# Designing an antibody against the acyl carrier protein AcpXL

Target, bacterial AcpXL (residues unprefixed): MAQQVEPQVLALLERYNPKKIEVTRETALGDDLNIDSVAAMDVVMEIEDMFEIDVPINQVADLRTVGDLVDLVRRQVEKD

Starting Fv (heavy H: and light L:, each numbered sequentially): VH: QVQLVESGGGVVQPGTSLRLSCAASGFTVSDNEMHWVRQAPGKGLEWVAIILLDSGRKYYADSVKGRFTISRDNSRNTLYLQMNSLRAEDTAVYYCAKSSRTITGGDSSRITHWGQGTLVTVSS VL: DIQMTQSPSTLSASVGDRVTITCRASQSVYSFLAWYQQKPGKAPKLLIYKASNLESGVPLRFSGSGSGTEFTLTISSLQPDDFATYYCQQQFSYWTFGQGTKVEIK

Modelled complex:
Amino acid sequence: MAQQVEPQVLALLERYNPKKIEVTRETALGDDLNIDSVAAMDVVMEIEDMFEIDVPINQVADLRTVGDLVDLVRRQVEKD
Amino acid sequence: QVQLVESGGGVVQPGTSLRLSCAASGFTVSDNEMHWVRQAPGKGLEWVAIILLDSGRKYYADSVKGRFTISRDNSRNTLYLQMNSLRAEDTAVYYCAKSSRTITGGDSSRITHWGQGTLVTVSS
Amino acid sequence: DIQMTQSPSTLSASVGDRVTITCRASQSVYSFLAWYQQKPGKAPKLLIYKASNLESGVPLRFSGSGSGTEFTLTISSLQPDDFATYYCQQQFSYWTFGQGTKVEIK
Repeated sequence: MAQQVEPQVLALLERYNPKKIEVTRETALGDDLNIDSVAAMDVVMEIEDMFEIDVPINQVADLRTVGDLVDLVRRQVEKD
Repeated sequence: QVQLVESGGGVVQPGTSLRLSCAASGFTVSDNEMHWVRQAPGKGLEWVAIILLDSGRKYYADSVKGRFTISRDNSRNTLYLQMNSLRAEDTAVYYCAKSSRTITGGDSSRITHWGQGTLVTVSS
Repeated sequence: DIQMTQSPSTLSASVGDRVTITCRASQSVYSFLAWYQQKPGKAPKLLIYKASNLESGVPLRFSGSGSGTEFTLTISSLQPDDFATYYCQQQFSYWTFGQGTKVEIK
């Protein structure tokens, strides 16, 4: 489960990648993927459903990159 | 045409409760992010709450968290704001607002339609 | 907690003037910023979304620019209908409005 976090988060983020840019851990959530407050809340909901975890939305709003999001999700998965 | 009509405002005592309603027409409430935004007399705008379209997840400003509850009744196409433990600083015109966004991402959400507002006055 | 600060708080201008209002964020909000117009006793009206996009039906004399922490609303030639208070709003982390800028027409 924890070893699948990065591939699954990347797959989910493709919904937010209409320009089909190469998504890496350094990809910016705001600048590169245009994820605003509402989009971030939707992403959190999908992650929580996918991994059956709780994700603190206030921590997600402060993240800058895809890698930061993956690391946050991995930490929450490993707590359970 | 999209229309939002707030009601339920009035003059109340501190510590009491009040429920605001927002009747929507021209669109389906559950298909949109819906907000409450308030404006104290002579002051600026303050965001209060959102309910998300799919999940029905709810988020609140810190100033109202734990006291206010946003909700909707899809059969009546109506948004609500339940306000408990009212304080003098809650005195404001309360607006119901509808956002519009692109589902595919890459575009921002925007608040495109507002109701006329309903005044809540909390005074002793 | 992203704070939005508008300047000036009030300005007076003549019909035909170019008017500029600025909005500064306490941290980057990228381009997730909207501008609203509000007339006394009325609900706000959306003018600009995502920093620079003009909402449908808004006169072309309105334009927005900026990204990150500094944003500008410009009215290229002020008209009598533009007497109002203007608010910016960041949409990156929750929603925060600026304190407003009142535009008075001489």

All structures and binding effects here are computed predictions, not experimental results.

## 1. H:T104Y/L:Y30G

H:T104 in CDR-H3 grazes P18, while L:Y30 in CDR-L1 rests on G30 and D31. What does adding one ring and removing another do?

Predicted affinity holds about level, so the starting design stays. H:Y104 lies against R15 and Y16, while L:G30 only brushes D31; gain and loss may cancel.

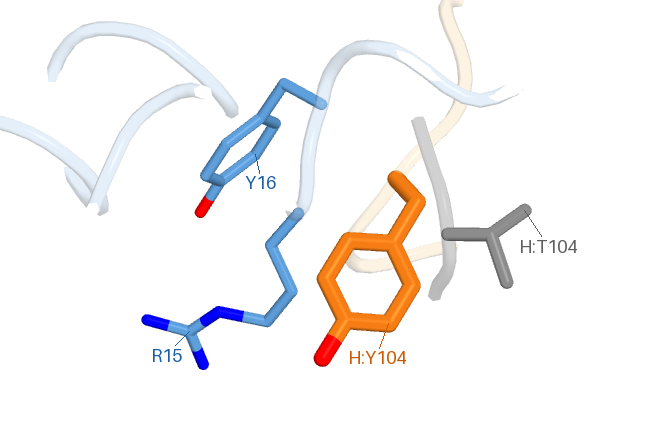
H:T104Y near R15 and Y16, with the old side chain gray, the new orange and target residues blue. Here and below, any dashes link polar atoms that lie close in one sampled model; the discussion ignores those that don't recur across predictions.

## 2. H:R101L/H:S109Y

In CDR-H3, H:R101 touches V38 and forms a salt bridge with D42, while the H:S109 backbone hydrogen-bonds to D36. How do more hydrophobic residues fare?

The predicted effect is negative. No reliable pose emerges, but leucine cannot pair with D42, which may contribute.

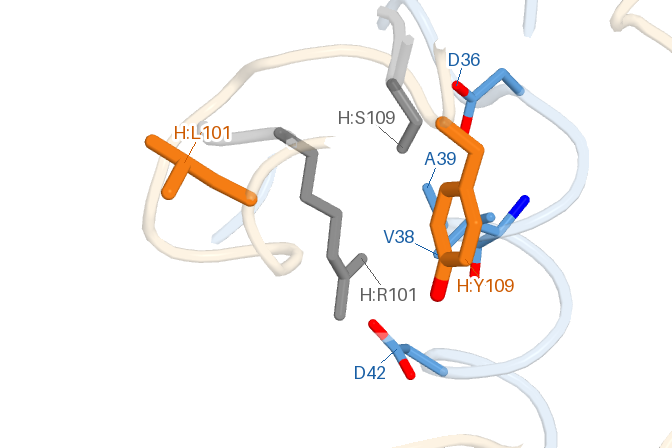
H:R101L/H:S109Y on the earlier pose, near D36, V38 and D42.

## 3. H:S55P/L:S93T

H:S55 in CDR-H2 contacts M45, and L:S93 in CDR-L3 skims S37 and A61. What follows from replacing both serines?

Predicted affinity falls, and the pose is uncertain. Proline's rigidity or threonine's branching may disturb a loop.

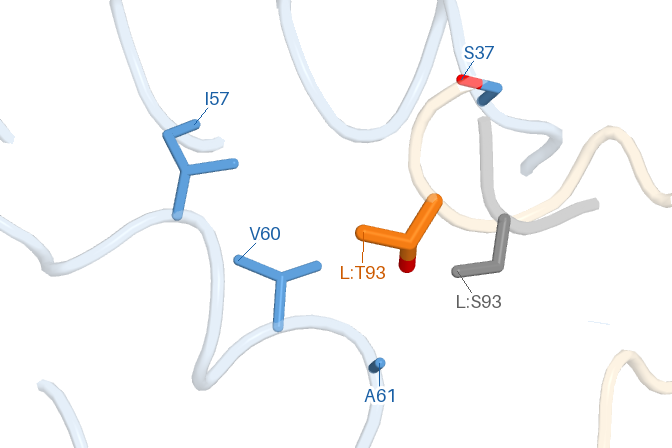
L:S93T near S37 and A61.

## 4. L:Q91H/L:W95D

In CDR-L3, L:Q91 shares a backbone hydrogen bond with S37, and L:W95 covers S37, V38 and M41. Do histidine and aspartate suit these sites?

The design is inferior by the score, with no dependable pose. A carboxylate beside nonpolar V38 and M41 is plausibly costly.

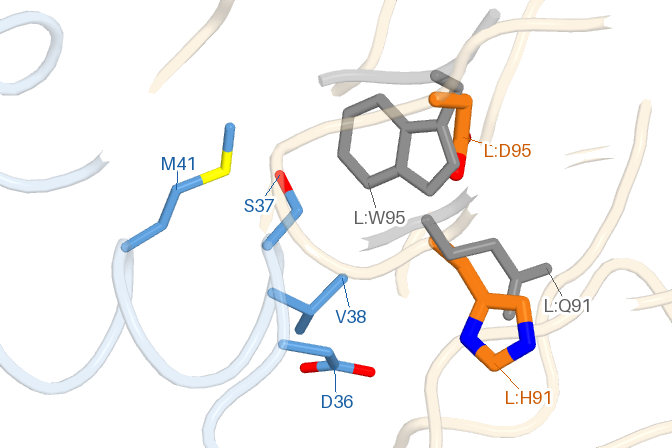
L:Q91H/L:W95D on the earlier pose, near S37, V38 and M41.

## 5. L:Q91D/L:S93I

What if L:Q91, bonded to the S37 backbone, becomes acidic, while L:S93, grazing S37 and A61, becomes hydrophobic?

By the model, binding is less likely. The contacts are unresolved; either substitution might shift the loop backbone that holds S37.

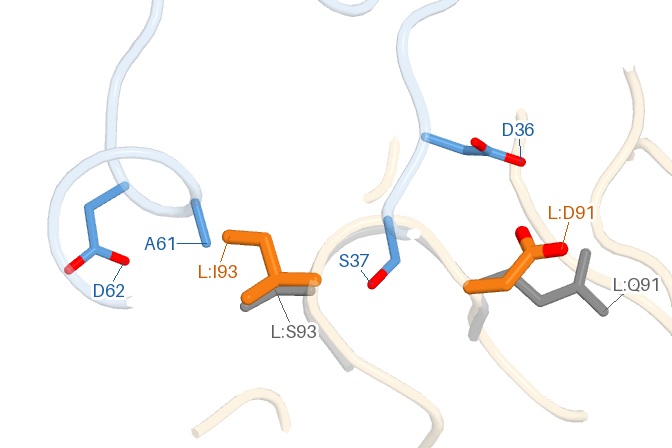
L:Q91D/L:S93I on the earlier pose, near D36, S37 and A61.

## 6. H:D54E/L:F92K

H:D54 in CDR-H2 has no lasting target contact, and L:F92 in CDR-L3 bonds backbone to backbone with S37. What do a longer acid and a lysine bring?

Predicted affinity rises, and both substitutions carry forward. L:K92 keeps the S37 bond and adds one to the A61 backbone. That may explain the gain, though H:E54, still out of contact, could act indirectly.

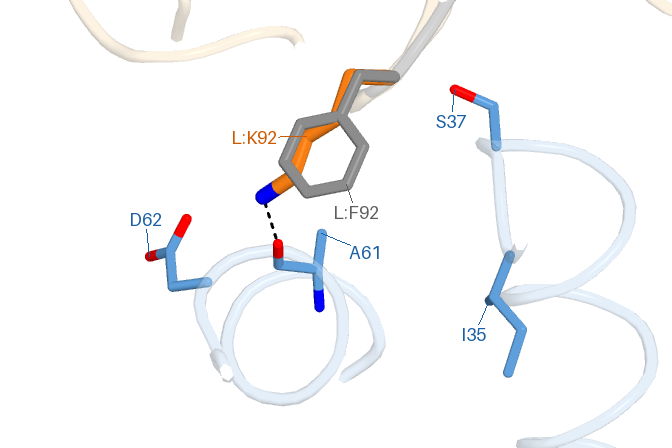
L:F92K near S37, A61 and D62.

## 7. H:R57Y/L:Y94F

H:R57 in CDR-H2 lies along M45 and pairs with E48; L:Y94 in CDR-L3 bonds to S37 through its backbone. Can the charge and the hydroxyl be spared?

The predicted effect is strongly negative. No trustworthy pose results, but losing the E48 salt bridge is a likely cost.

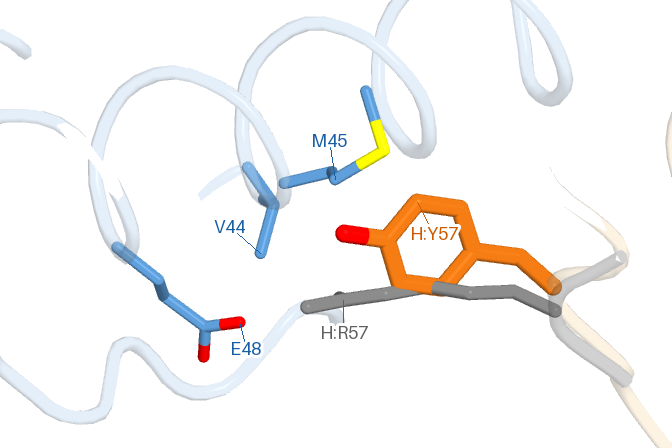
H:R57Y on the earlier pose, near M45 and E48.

## 8. H:E33L/H:I50L

H:E33 in CDR-H1 presses on V38, which H:I50 in CDR-H2 just reaches. How do two leucines compare?

They are inferior by the score. H:L33 still meets V38, and H:L50 gains M41 as H:L52 loses it. Packing seems merely redistributed, and the contacts do not explain the decline.

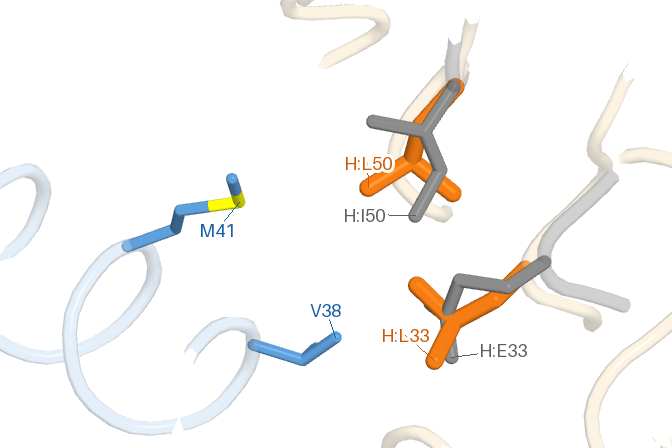
H:E33L/H:I50L near V38 and M41.

## 9. L:Y94F/L:W95F

The L:Y94 backbone bonds to S37, while L:W95 sits against S37, V38 and M41. What happens with phenylalanine at both?

The model finds binding more likely, making this the best design so far. L:F94 keeps its bond and contacts M41 and I57; L:F95 retains S37 and V38. Nonpolar rings may fit this patch better. The result also points to H:R57Y as the likelier problem in design 7.

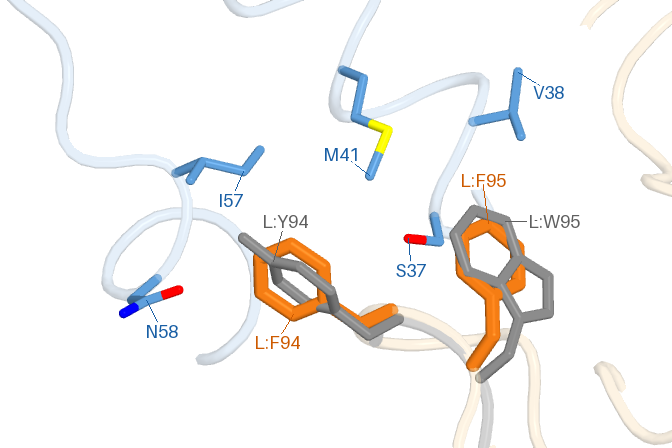
L:Y94F/L:W95F near S37, V38, M41 and I57.

## 10. H:R101Y/H:D107T

H:R101 now only brushes D42, and H:D107 skims N34 and D36. Does removing these CDR-H3 charges matter?

Predicted affinity falls sharply, leaving no reliable pose. Such light contacts do not explain the drop; loop shape might.

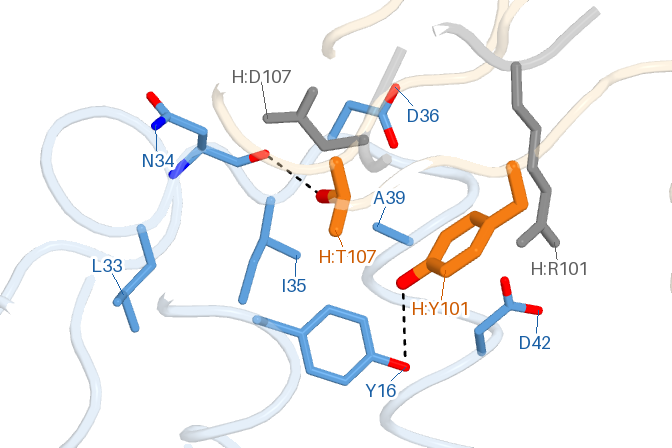
H:R101Y/H:D107T near N34, D36 and D42.

## 11. H:D107Y/L:Q91Y

H:D107 lightly touches N34 and D36, and L:Q91 holds the S37 backbone. Is there room for two tyrosines?

The design is far inferior by the score. Its placement is uncertain, but the rings may crowd the region around D36.

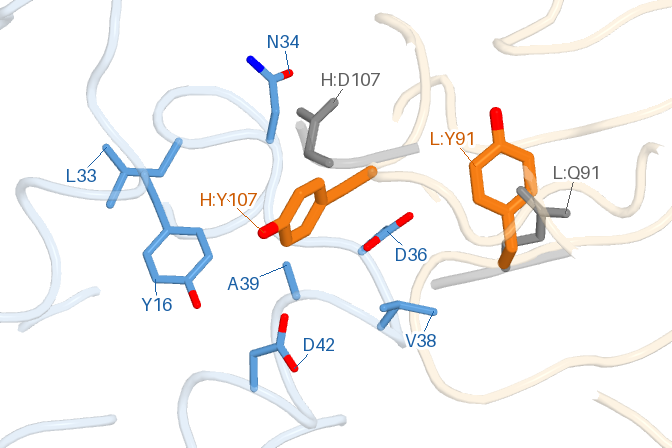
H:D107Y/L:Q91Y on the earlier pose, near N34, D36 and V38.

## 12. H:R57K/L:Q91S

H:R57 engages M45 and E48, while L:Q91 bonds to S37. What do smaller side chains with unchanged charges do?

Binding becomes much less likely by the model, and no pose is convincing. Lysine may lack arginine's reach and hydrogen bonding, or serine may support CDR-L3 poorly.

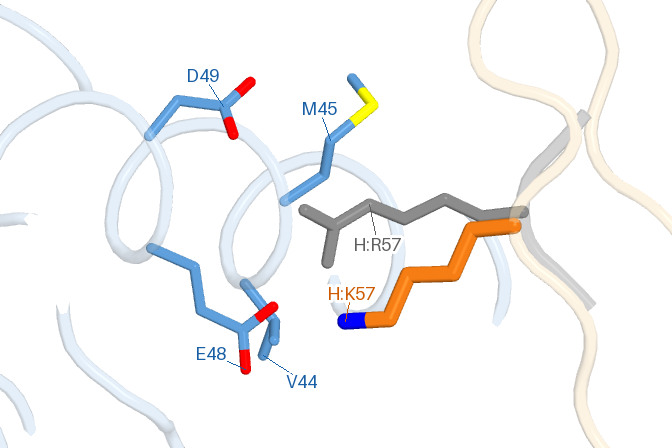
H:R57K on the earlier pose, near M45, E48 and D49.

## 13. H:K58Q/L:S93N

H:K58 in CDR-H2 makes no consistent contact, and L:S93 grazes S37 and A61. How do two amides perform?

The predicted effect is positive, and both are kept. L:N93 settles against A61, perhaps helped by its extra length. H:Q58 stays off the target, though a contribution cannot be excluded.

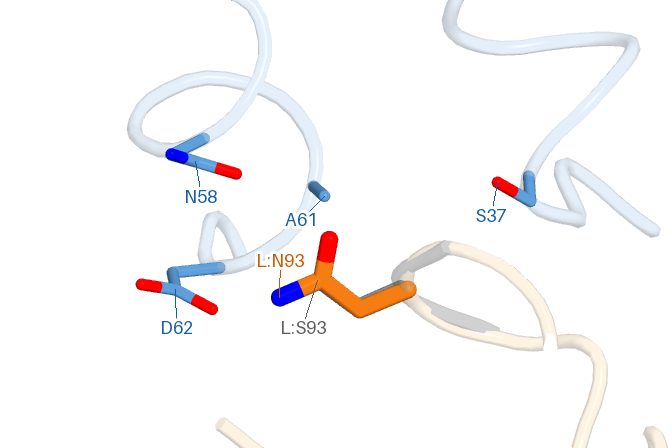
L:S93N near S37, N58 and A61.

## 14. H:S99H/H:I103F

Neither H:S99 nor H:I103 in CDR-H3 steadily touches the target. Do rings change anything?

This design is superior by the score and becomes the best design so far. H:H99 reaches V38, possibly filling a gap, while H:F103 stays out of contact. Nearby, H:T104 gains Y16 packing and a bond to the R15 backbone. These gains apparently outweigh losing the H:S109 backbone bond to D36 and bringing H:E33 near like-charged D42.

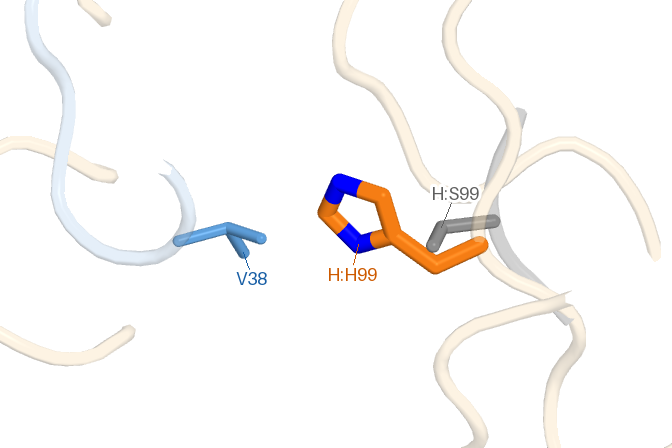
H:S99H beside V38.

## 15. H:S100T/H:G105P

H:S100 has no regular contact, and H:G105 brushes Y16, N34 and A39. What comes of stiffening CDR-H3?

The predicted effect is roughly neutral, and neither substitution is kept. H:P105 meets P18, and H:F103 reaches R15 and Y16. Losses probably offset this: H:H99 leaves V38, H:T104 releases R15, and H:R57 loses a salt bridge with D49.

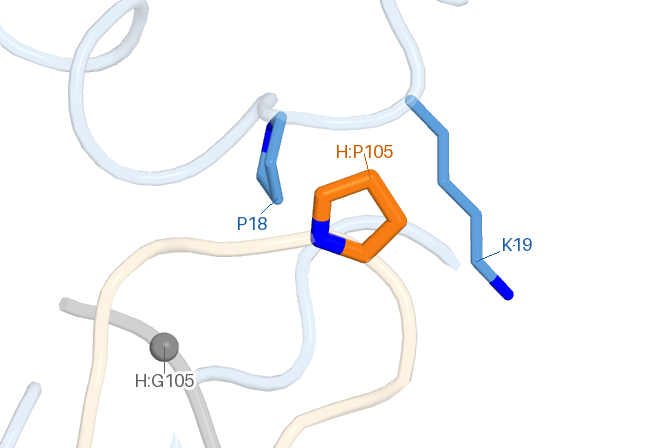
H:G105P near P18 and K19, with the old binder laid onto the new pose.

## 16. H:T104W/L:K50Y

H:T104 bonds to the R15 backbone and touches Y16; L:K50 in CDR-L2 hydrogen-bonds to N34. Can large aromatics take over?

Predicted affinity falls steeply, with no dependable pose. Both polar bonds may be lost. Bulk at H:104 alone is a doubtful explanation, since design 1 tolerates tyrosine there.

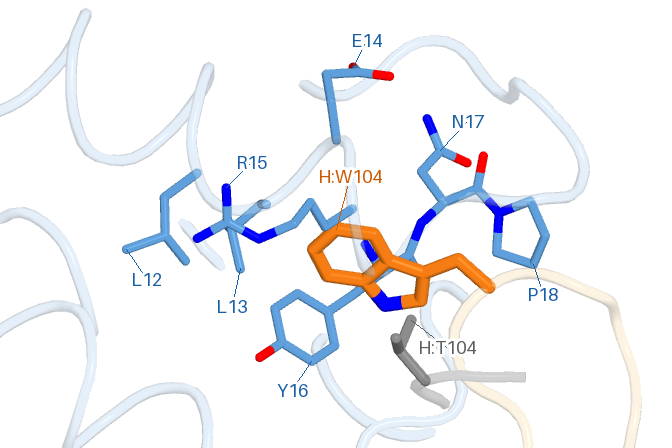
H:T104W on the earlier pose, near R15, Y16 and P18.

## 17. H:S109D/L:Y30F

H:S109 now hydrogen-bonds to D36 through its side chain, and L:Y30 covers G30 and D31. What if one becomes an acid and the other loses its hydroxyl?

By the score, the result is far inferior. L:F30 keeps its contacts, but H:D109 sits close to D36, making repulsion the likelier cause. The H:R57–D49, H:H99–V38 and H:T104–R15 contacts also disappear.

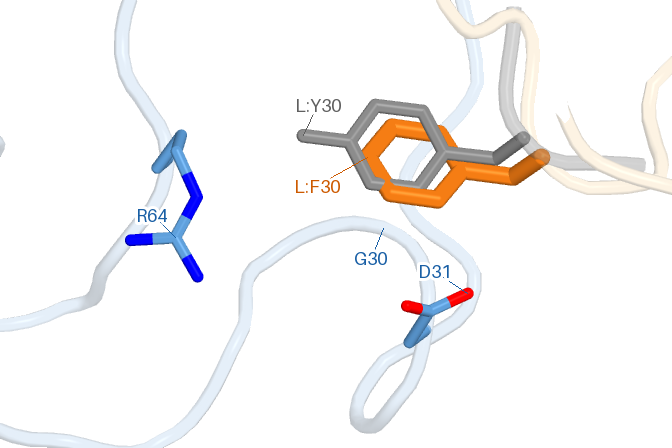
L:Y30F near G30, D31 and R64.

## 18. H:L52W/H:S55Q

In CDR-H2, H:L52 leans on M41 and H:S55 on M45. How does enlarging both play out?

Predicted affinity falls. H:W52 contacts V38, M41 and M45 and bonds to the V38 backbone, while H:Q55 keeps M45. However, H:I50 and H:Y59 lose M41, and H:R57 loses D49, suggesting that the added bulk displaces useful neighbours.

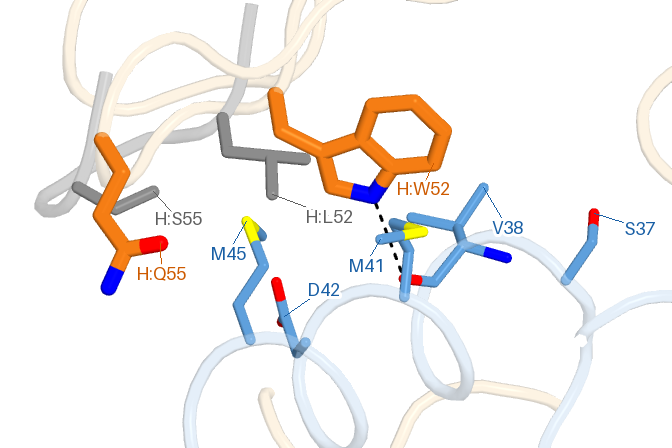
H:L52W/H:S55Q near V38, M41 and M45.

## The best design and what AcpXL wants

Design 14 is best overall, far superior to the start by the score and with a confidently predicted interface. It carries H:D54E/H:K58Q/H:S99H/H:I103F and L:F92K/L:S93N/L:Y94F/L:W95F.

Its sequence: VH: QVQLVESGGGVVQPGTSLRLSCAASGFTVSDNEMHWVRQAPGKGLEWVAIILLESGRQYYADSVKGRFTISRDNSRNTLYLQMNSLRAEDTAVYYCAKHSRTFTGGDSSRITHWGQGTLVTVSS VL: DIQMTQSPSTLSASVGDRVTITCRASQSVYSFLAWYQQKPGKAPKLLIYKASNLESGVPLRFSGSGSGTEFTLTISSLQPDDFATYYCQQQKNFFTFGQGTKVEIK

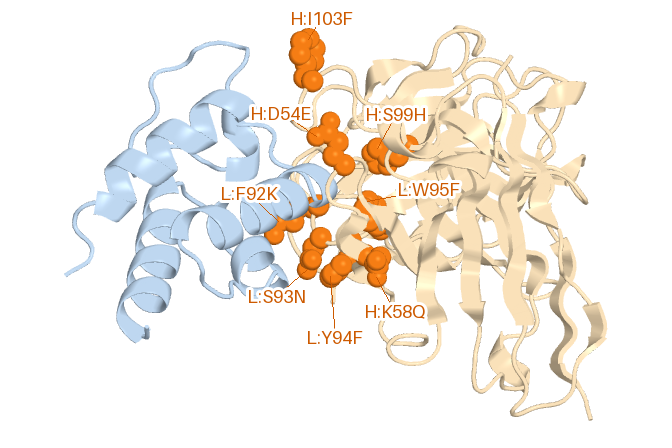
The final complex, with the target pale blue, the binder pale orange and side chains changed from the start as orange spheres.

Because substitutions come in pairs, preferences at single positions are inferences. The predictions favor close packing around V38, M41 and M45: phenylalanines at L:94 and L:95, histidine at H:99, and the original H:I50, H:L52 and H:Y59. The L:Y30 and L:F32 rings cover the region around G30.

They also favor a CDR-L3 whose backbone holds S37, with L:Q91 retained and polar L:K92 and L:N93 reaching A61. The target's acids and amides suit cations and hydrogen-bond donors: H:R57 for E48 and D49, H:R101 for D42, H:S109 for D36 and L:K50 for N34.

The predictions disfavor replacing either arginine or L:Q91, placing acids at H:109 or L:95, and adding bulk that displaces existing contacts.